# Substitutions in a nanobody against a Fulvivirga 5-fold beta-flower protein

An arginine stands out on a glycine-rich loop of the target, a 5-fold beta-flower protein from Fulvivirga, offering both a charge to pair with and a long side chain to lean against. The site also includes a methionine-bearing loop and the hydrophobic end of a helix.

Target sequence: MIEVKNNSGQVLFKIENNTLTNNQGQELLFLDDGTVKNAGGRTLLTINGKDAISIMDDKPIISCVDGNIINLSGQVIGKVEGATTQEEMTFGAGGYILLA

Starting nanobody (VHH): QVQLQESGGGLVQPGGSLRLSCAASGRIGDNYLGSWFRQAPGKEREFVAVAAGPLGSTFYADSVQGRFTVSRDDAKNTVYLQMNSLKPEDTAVYYCAIILLDSTSEDYEYWGQGTQVTVSS

Structure prediction before any mutation:
Amino acid sequence: MIEVKNNSGQVLFKIENNTLTNNQGQELLFLDDGTVKNAGGRTLLTINGKDAISIMDDKPIISCVDGNIINLSGQVIGKVEGATTQEEMTFGAGGYILLA
Amino acid sequence: QVQLQESGGGLVQPGGSLRLSCAASGRIGDNYLGSWFRQAPGKEREFVAVAAGPLGSTFYADSVQGRFTVSRDDAKNTVYLQMNSLKPEDTAVYYCAIILLDSTSEDYEYWGQGTQVTVSS
Repeated sequence: MIEVKNNSGQVLFKIENNTLTNNQGQELLFLDDGTVKNAGGRTLLTINGKDAISIMDDKPIISCVDGNIINLSGQVIGKVEGATTQEEMTFGAGGYILLA
Repeated sequence: QVQLQESGGGLVQPGGSLRLSCAASGRIGDNYLGSWFRQAPGKEREFVAVAAGPLGSTFYADSVQGRFTVSRDDAKNTVYLQMNSLKPEDTAVYYCAIILLDSTSEDYEYWGQGTQVTVSS
């Protein structure tokens, strides 16, 4: 169980089986071989290591470093906990910035 | 079924401002991306801006960063694009797109018909 949290420690999203779910149980984002997709299969982000890359302009929009979600200004805005791979951490950060 | 109605395009002098609106009919909920793209004649359609998440996350193409502001008014089911300091290279047809994240139907993506923005002396 992977948890995506804000800086207050509230769990905003959970990740299980490469699927990101909000607190209402809605499955919103899906990780598929380095891409982040919506329920219709549209790619929204690609994952390049610590960075989530917007498909819209091929530029980073968020990063995850050691579980810390870091915006383009360098601020820590949340945390991904329980992930075992960088890809899972970066997926969680991507979900945070698209949905929070 | 969601339908998008764009407005606010027109002719403006360099340095001027325009505000585009994209009104959605039908249910769009809170879990969507409200975005703007543009296409100049002879060019590929390119990303301009997106308003993501109800907490106001926004992202912009480098060419418009600092000059354009995208926003959502969920009470009115409307996405806006405020365009300031307009340049001739901003001349294009601007398209609104709404991408639903929580729809269970195959219709996750909706596009407007476009509105022309012309920046010229």

All structures and binding outcomes here are computer predictions, with nothing measured. Numbering runs sequentially along each chain and follows no antibody scheme.

At the start, the binder's CDR3 meets target Gly40 and Arg42, CDR2 lies along target Ile97, Leu98 and Ala100, and CDR1 reaches target Gln26 and Leu28. From the framework, Phe47 covers target Met56 and Asp57, while Asp62 pairs with target Lys59. Every substitution is in the binder, and each mutant is built on and compared with the best design so far.

## Y108V and E109W

Making Y108V and E109W together in CDR3 is expected to reduce affinity. Tyr108 rested on target Gly40 and Glu109 formed a salt bridge with target Arg42, whereas the mutant cannot be placed reliably. Losing the charge pair is a plausible cause, but the two effects cannot be separated.

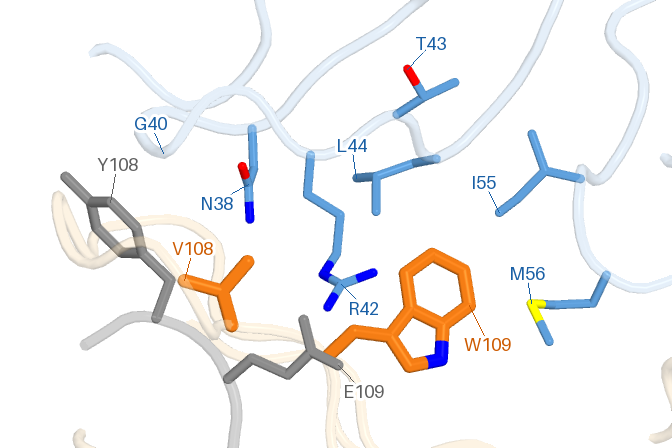
Y108V and E109W near target Gly40, Arg42 and Met56, with old side chains gray, new ones orange and target residues blue. Here and below, any dashes link polar atoms that lie close in one sampled model; the discussion ignores those that don't recur across predictions.

## A52H

The CDR2 mutant A52H scores far below the starting design. Ala52 sat against target Leu98, and with histidine no dependable binding geometry emerges. The larger ring may be hard to accommodate with the surrounding loops as they stand.

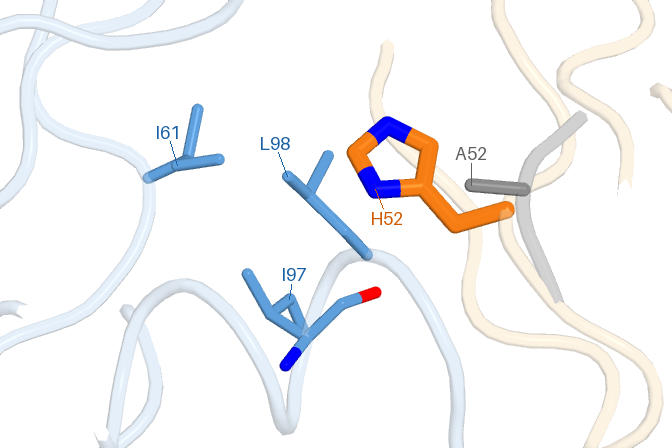
A52H beside target Ile61, Ile97 and Leu98.

## I99E

With I99E in CDR3, predicted binding is essentially unchanged. Like isoleucine, Glu99 lies against target Arg42, and it adds a salt bridge to it and a hydrogen bond to target Asn38. The cost of stripping water from a carboxylate may cancel those gains. Ile99 stays.

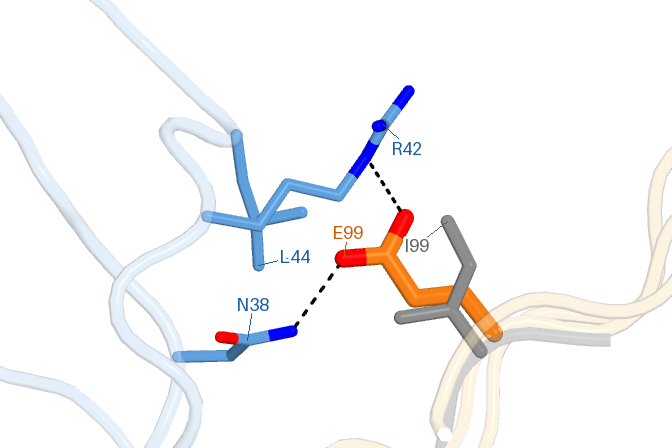
I99E with target Asn38, Arg42 and Leu44.

## F59L

F59L, in CDR2, is predicted to bind worse. The phenylalanine ring covered target Ile61 and Ile97, and the mutant's placement is uncertain. Leucine is also hydrophobic, but probably lacks the breadth to span that patch.

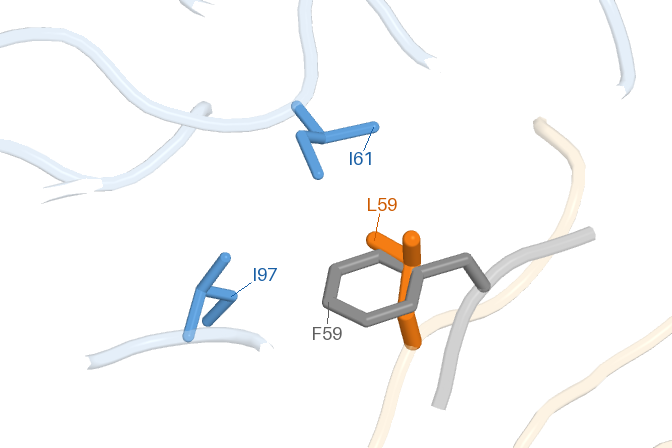
F59L facing target Ile61 and Ile97.

## L100D

The CDR3 substitution L100D ranks far worse. Leu100 only grazed target Asn38, so direct contacts do not explain why the mutant has no trustworthy pose. A charge here might disturb the loop's conformation.

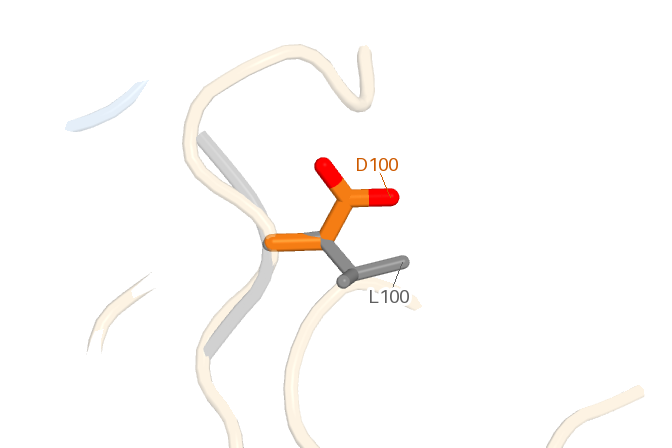
L100D, with the mutant laid onto the earlier design's pose.

## S57N

Predicted binding is improved by S57N in CDR2. Ser57 hydrogen-bonded to the backbone of target Ile97. Asn57 keeps that bond, rests against the same residue and also bonds to the backbone of target Ala100. Helix ends leave backbone groups without partners, which the longer amide seems well suited to reach. S57N is carried forward.

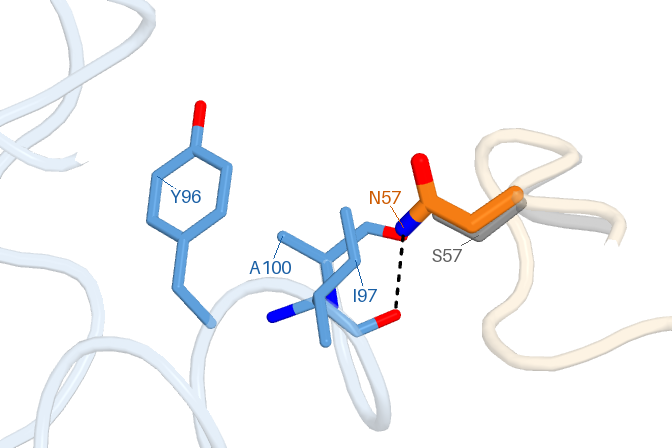
S57N alongside target Tyr96, Ile97 and Ala100.

## I99H

I99H is expected to reduce affinity sharply. Isoleucine leaned on target Arg42, but the histidine mutant settles into no credible arrangement. A compact polar ring may be a poor partner for arginine, offering neither a greasy surface nor a negative charge.

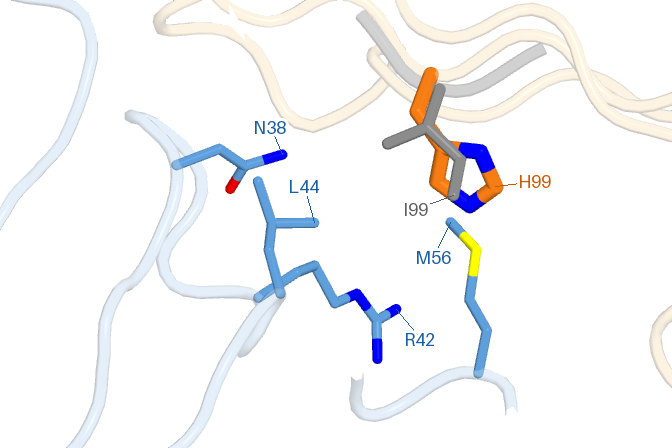
I99H among target Asn38, Arg42, Leu44 and Met56.

## G56K

G56K, in CDR2, scores far below the best design so far. Both glycine and lysine merely brush target Ala100, and the changes appear elsewhere. Binder Pro54 gains contact with target Leu99, but binder Asn31 leaves target Leu28, and binder Leu101 loses its backbone hydrogen bond with target Ala39. Glycine may permit a turn that keeps the other loops seated.

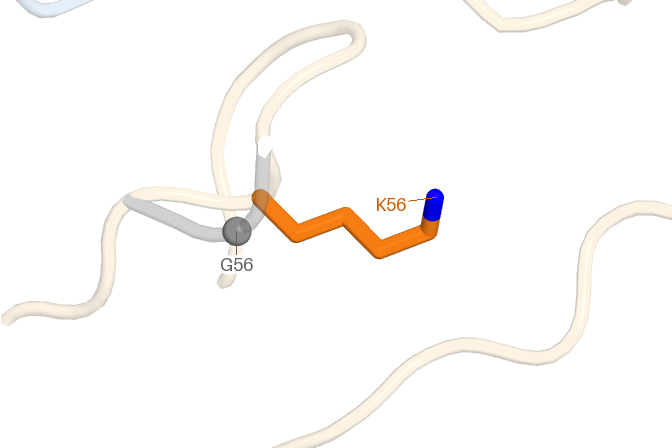
G56K in the binder's CDR2.

## L55G

The neighboring substitution L55G is predicted to bind better. Leu55 lay against target Ala100, which glycine hardly reaches, so the contacts do not account for the gain. Extra backbone freedom may help CDR2 fit around the helix end. L55G joins S57N in the best design so far.

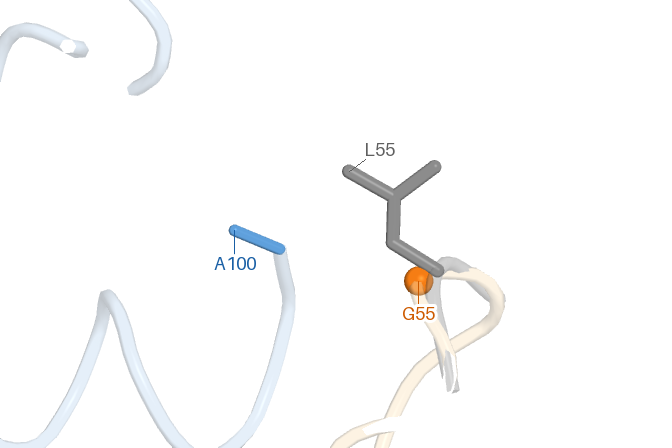
L55G next to target Ala100.

## N31D

With N31D in CDR1, predicted binding is reduced. The residue trades contact with target Leu28 for target Leu99. Meanwhile, binder Asp102 loses its hydrogen bond to target Gln26, and binder Ser103 its backbone bond with target Gly40. Since the shape hardly changes, the new charge may be what shifts CDR3.

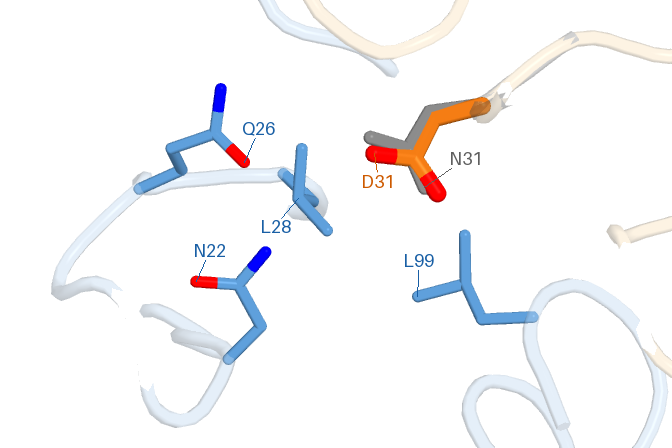
N31D with target Gln26, Leu28 and Leu99.

## I99A

I99A ranks far worse than the best design so far. Alanine gives up the packing against target Arg42 and finds no lasting partner, although binder Leu33 gains contact with target Leu44. A methyl group appears too short for this position.

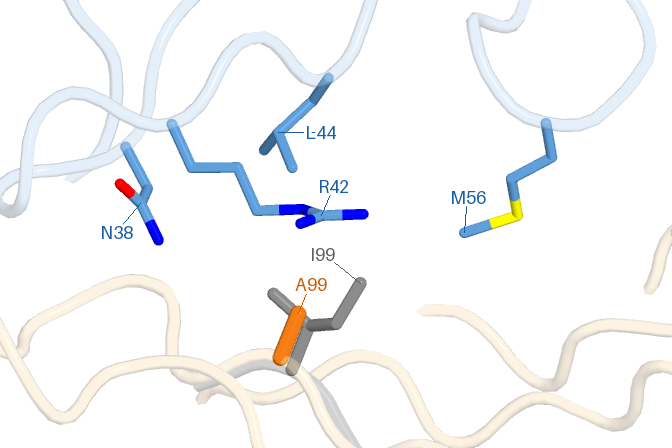
I99A near target Asn38, Arg42, Leu44 and Met56.

## I99F

The I99F mutant scores about level with the best design so far. Phe99 keeps the contact with target Arg42 and extends to target Met56, while binder Leu33 picks up target Leu98. There seems to be room for a ring, which suggests that size was not histidine's problem. The substitution is not kept.

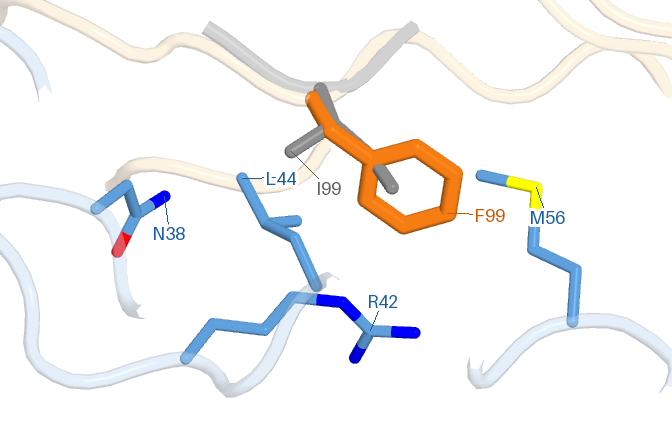
I99F and target Asn38, Arg42, Leu44 and Met56.

## A52E

A52E is predicted to bind far worse. Alanine's contact with target Leu98 gives way to a complex too uncertain to interpret. A likely difficulty is placing a negative charge among hydrophobic side chains and helix-end carbonyls.

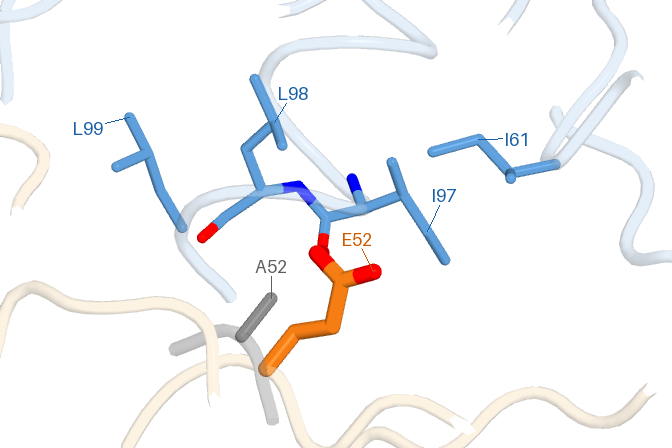
A52E beside target Ile61, Ile97, Leu98 and Leu99.

## I99M

I99M leaves predicted binding about where it was. Methionine preserves the packing against target Arg42 and adds target Leu44. Every tolerated residue here retains the arginine contact, which seems to matter more than any extras. Isoleucine again stays.

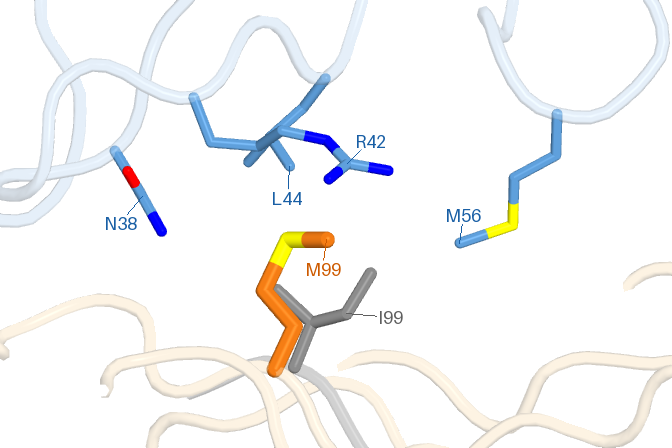
I99M amid target Asn38, Arg42, Leu44 and Met56.

## P54E

The CDR2 mutant P54E ranks about the same. Proline skimmed target Leu99, and glutamate skims both that residue and target Ala100. Binder Tyr108 gains target Ala39 but loses target Arg42, and binder Ser103 loses its backbone bond with target Gly40. Position 54 may be peripheral enough to tolerate a charge, but proline is retained.

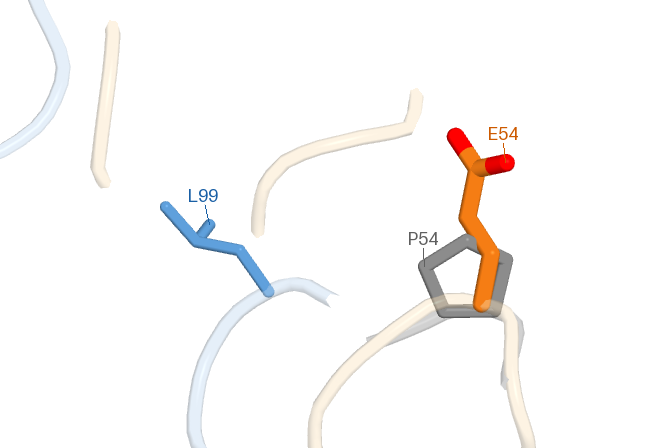
P54E near target Leu99.

## A52H and Y108Q

Together, A52H and Y108Q are expected to enhance affinity. His52 keeps alanine's contact with target Leu98 and adds a hydrogen bond to the backbone of target Ile97. Where Tyr108 rested on target Gly40 and Arg42, Gln108 stays against Gly40 and hydrogen-bonds to its backbone and to target Asn38. Binder Leu33 also gains target Leu98, and binder Gly55 forms a backbone bond with target Leu99.

A52H alone scored far below the starting design, so its effect appears to depend on context. S57N and L55G may have made room for the ring, or Y108Q may compensate for it; no mutant distinguishes these possibilities. Both substitutions are carried forward.

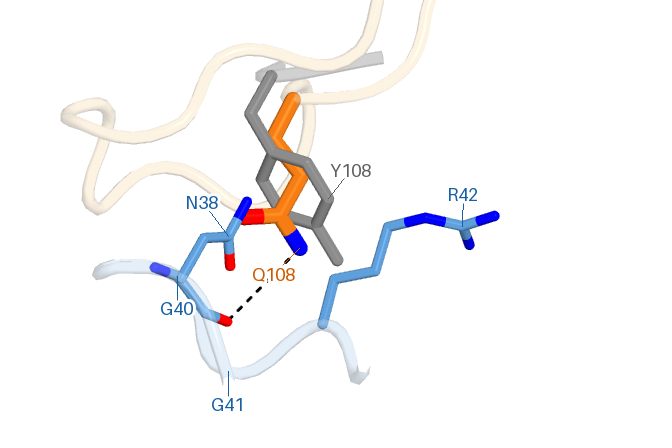
Y108Q with target Asn38, Gly40, Gly41 and Arg42.

## L33V

Predicted binding is greatly reduced by L33V in CDR1. Leu33 bridged target Met56 and Leu98, and the valine mutant has no well-defined position on the target. The shorter, beta-branched side chain probably cannot span that gap.

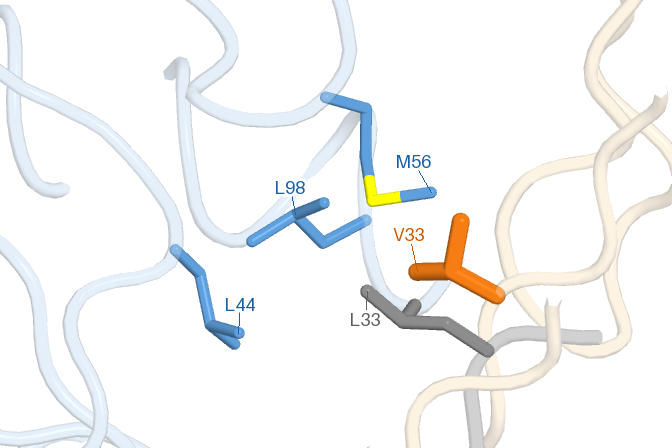
L33V facing target Leu44, Met56 and Leu98.

## The design with A52H, L55G, S57N and Y108Q

The best design overall carries these four substitutions and is predicted to bind far better than the start, with a confidently modelled interface.

Final sequence: QVQLQESGGGLVQPGGSLRLSCAASGRIGDNYLGSWFRQAPGKEREFVAVAHGPGGNTFYADSVQGRFTVSRDDAKNTVYLQMNSLKPEDTAVYYCAIILLDSTSEDQEYWGQGTQVTVSS

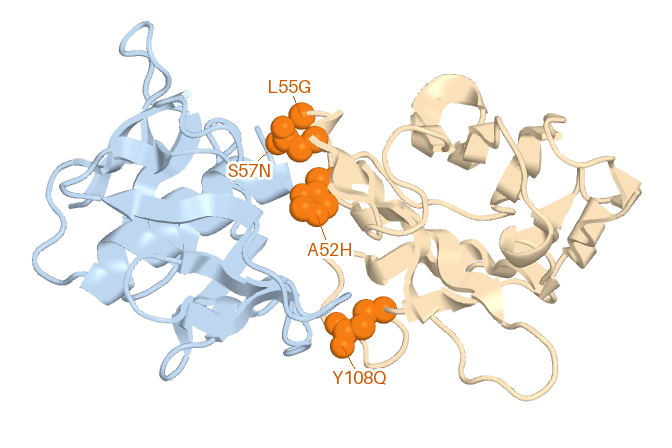
The whole final complex, target pale blue and binder pale orange, with side chains that differ from the start as orange spheres.

## What this target wants from a binder

At the target's helix end, Ile97 to Ala100, the predictions favor a CDR2 that hydrogen-bonds to the backbone. Binder Asn57 does this, as does His52 in the final combination, and glycine is preferred at positions 55 and 56.

Over the hydrophobic surface, they favor nonpolar side chains with enough reach: binder Phe59 on target Ile61, Leu72 and Ile97, and binder Leu33 across target Met56 and Leu98. Binder Phe47 and Val50 also cover target Met56, though neither was varied.

At the target's Asn38 to Arg42 loop, the favored design uses backbone bonds from binder Leu100, Leu101 and Ser103, the amide of Gln108 and a salt bridge from Glu109. Binder position 99 appears to need a side chain that lies against target Arg42, with Ile, Met, Phe and Glu doing about equally well.

The predictions argue against Asp at binder positions 31 and 100, Glu at 52, Lys at 56, Ala or His at 99, smaller side chains at 33 and 59, and Y108V combined with E109W.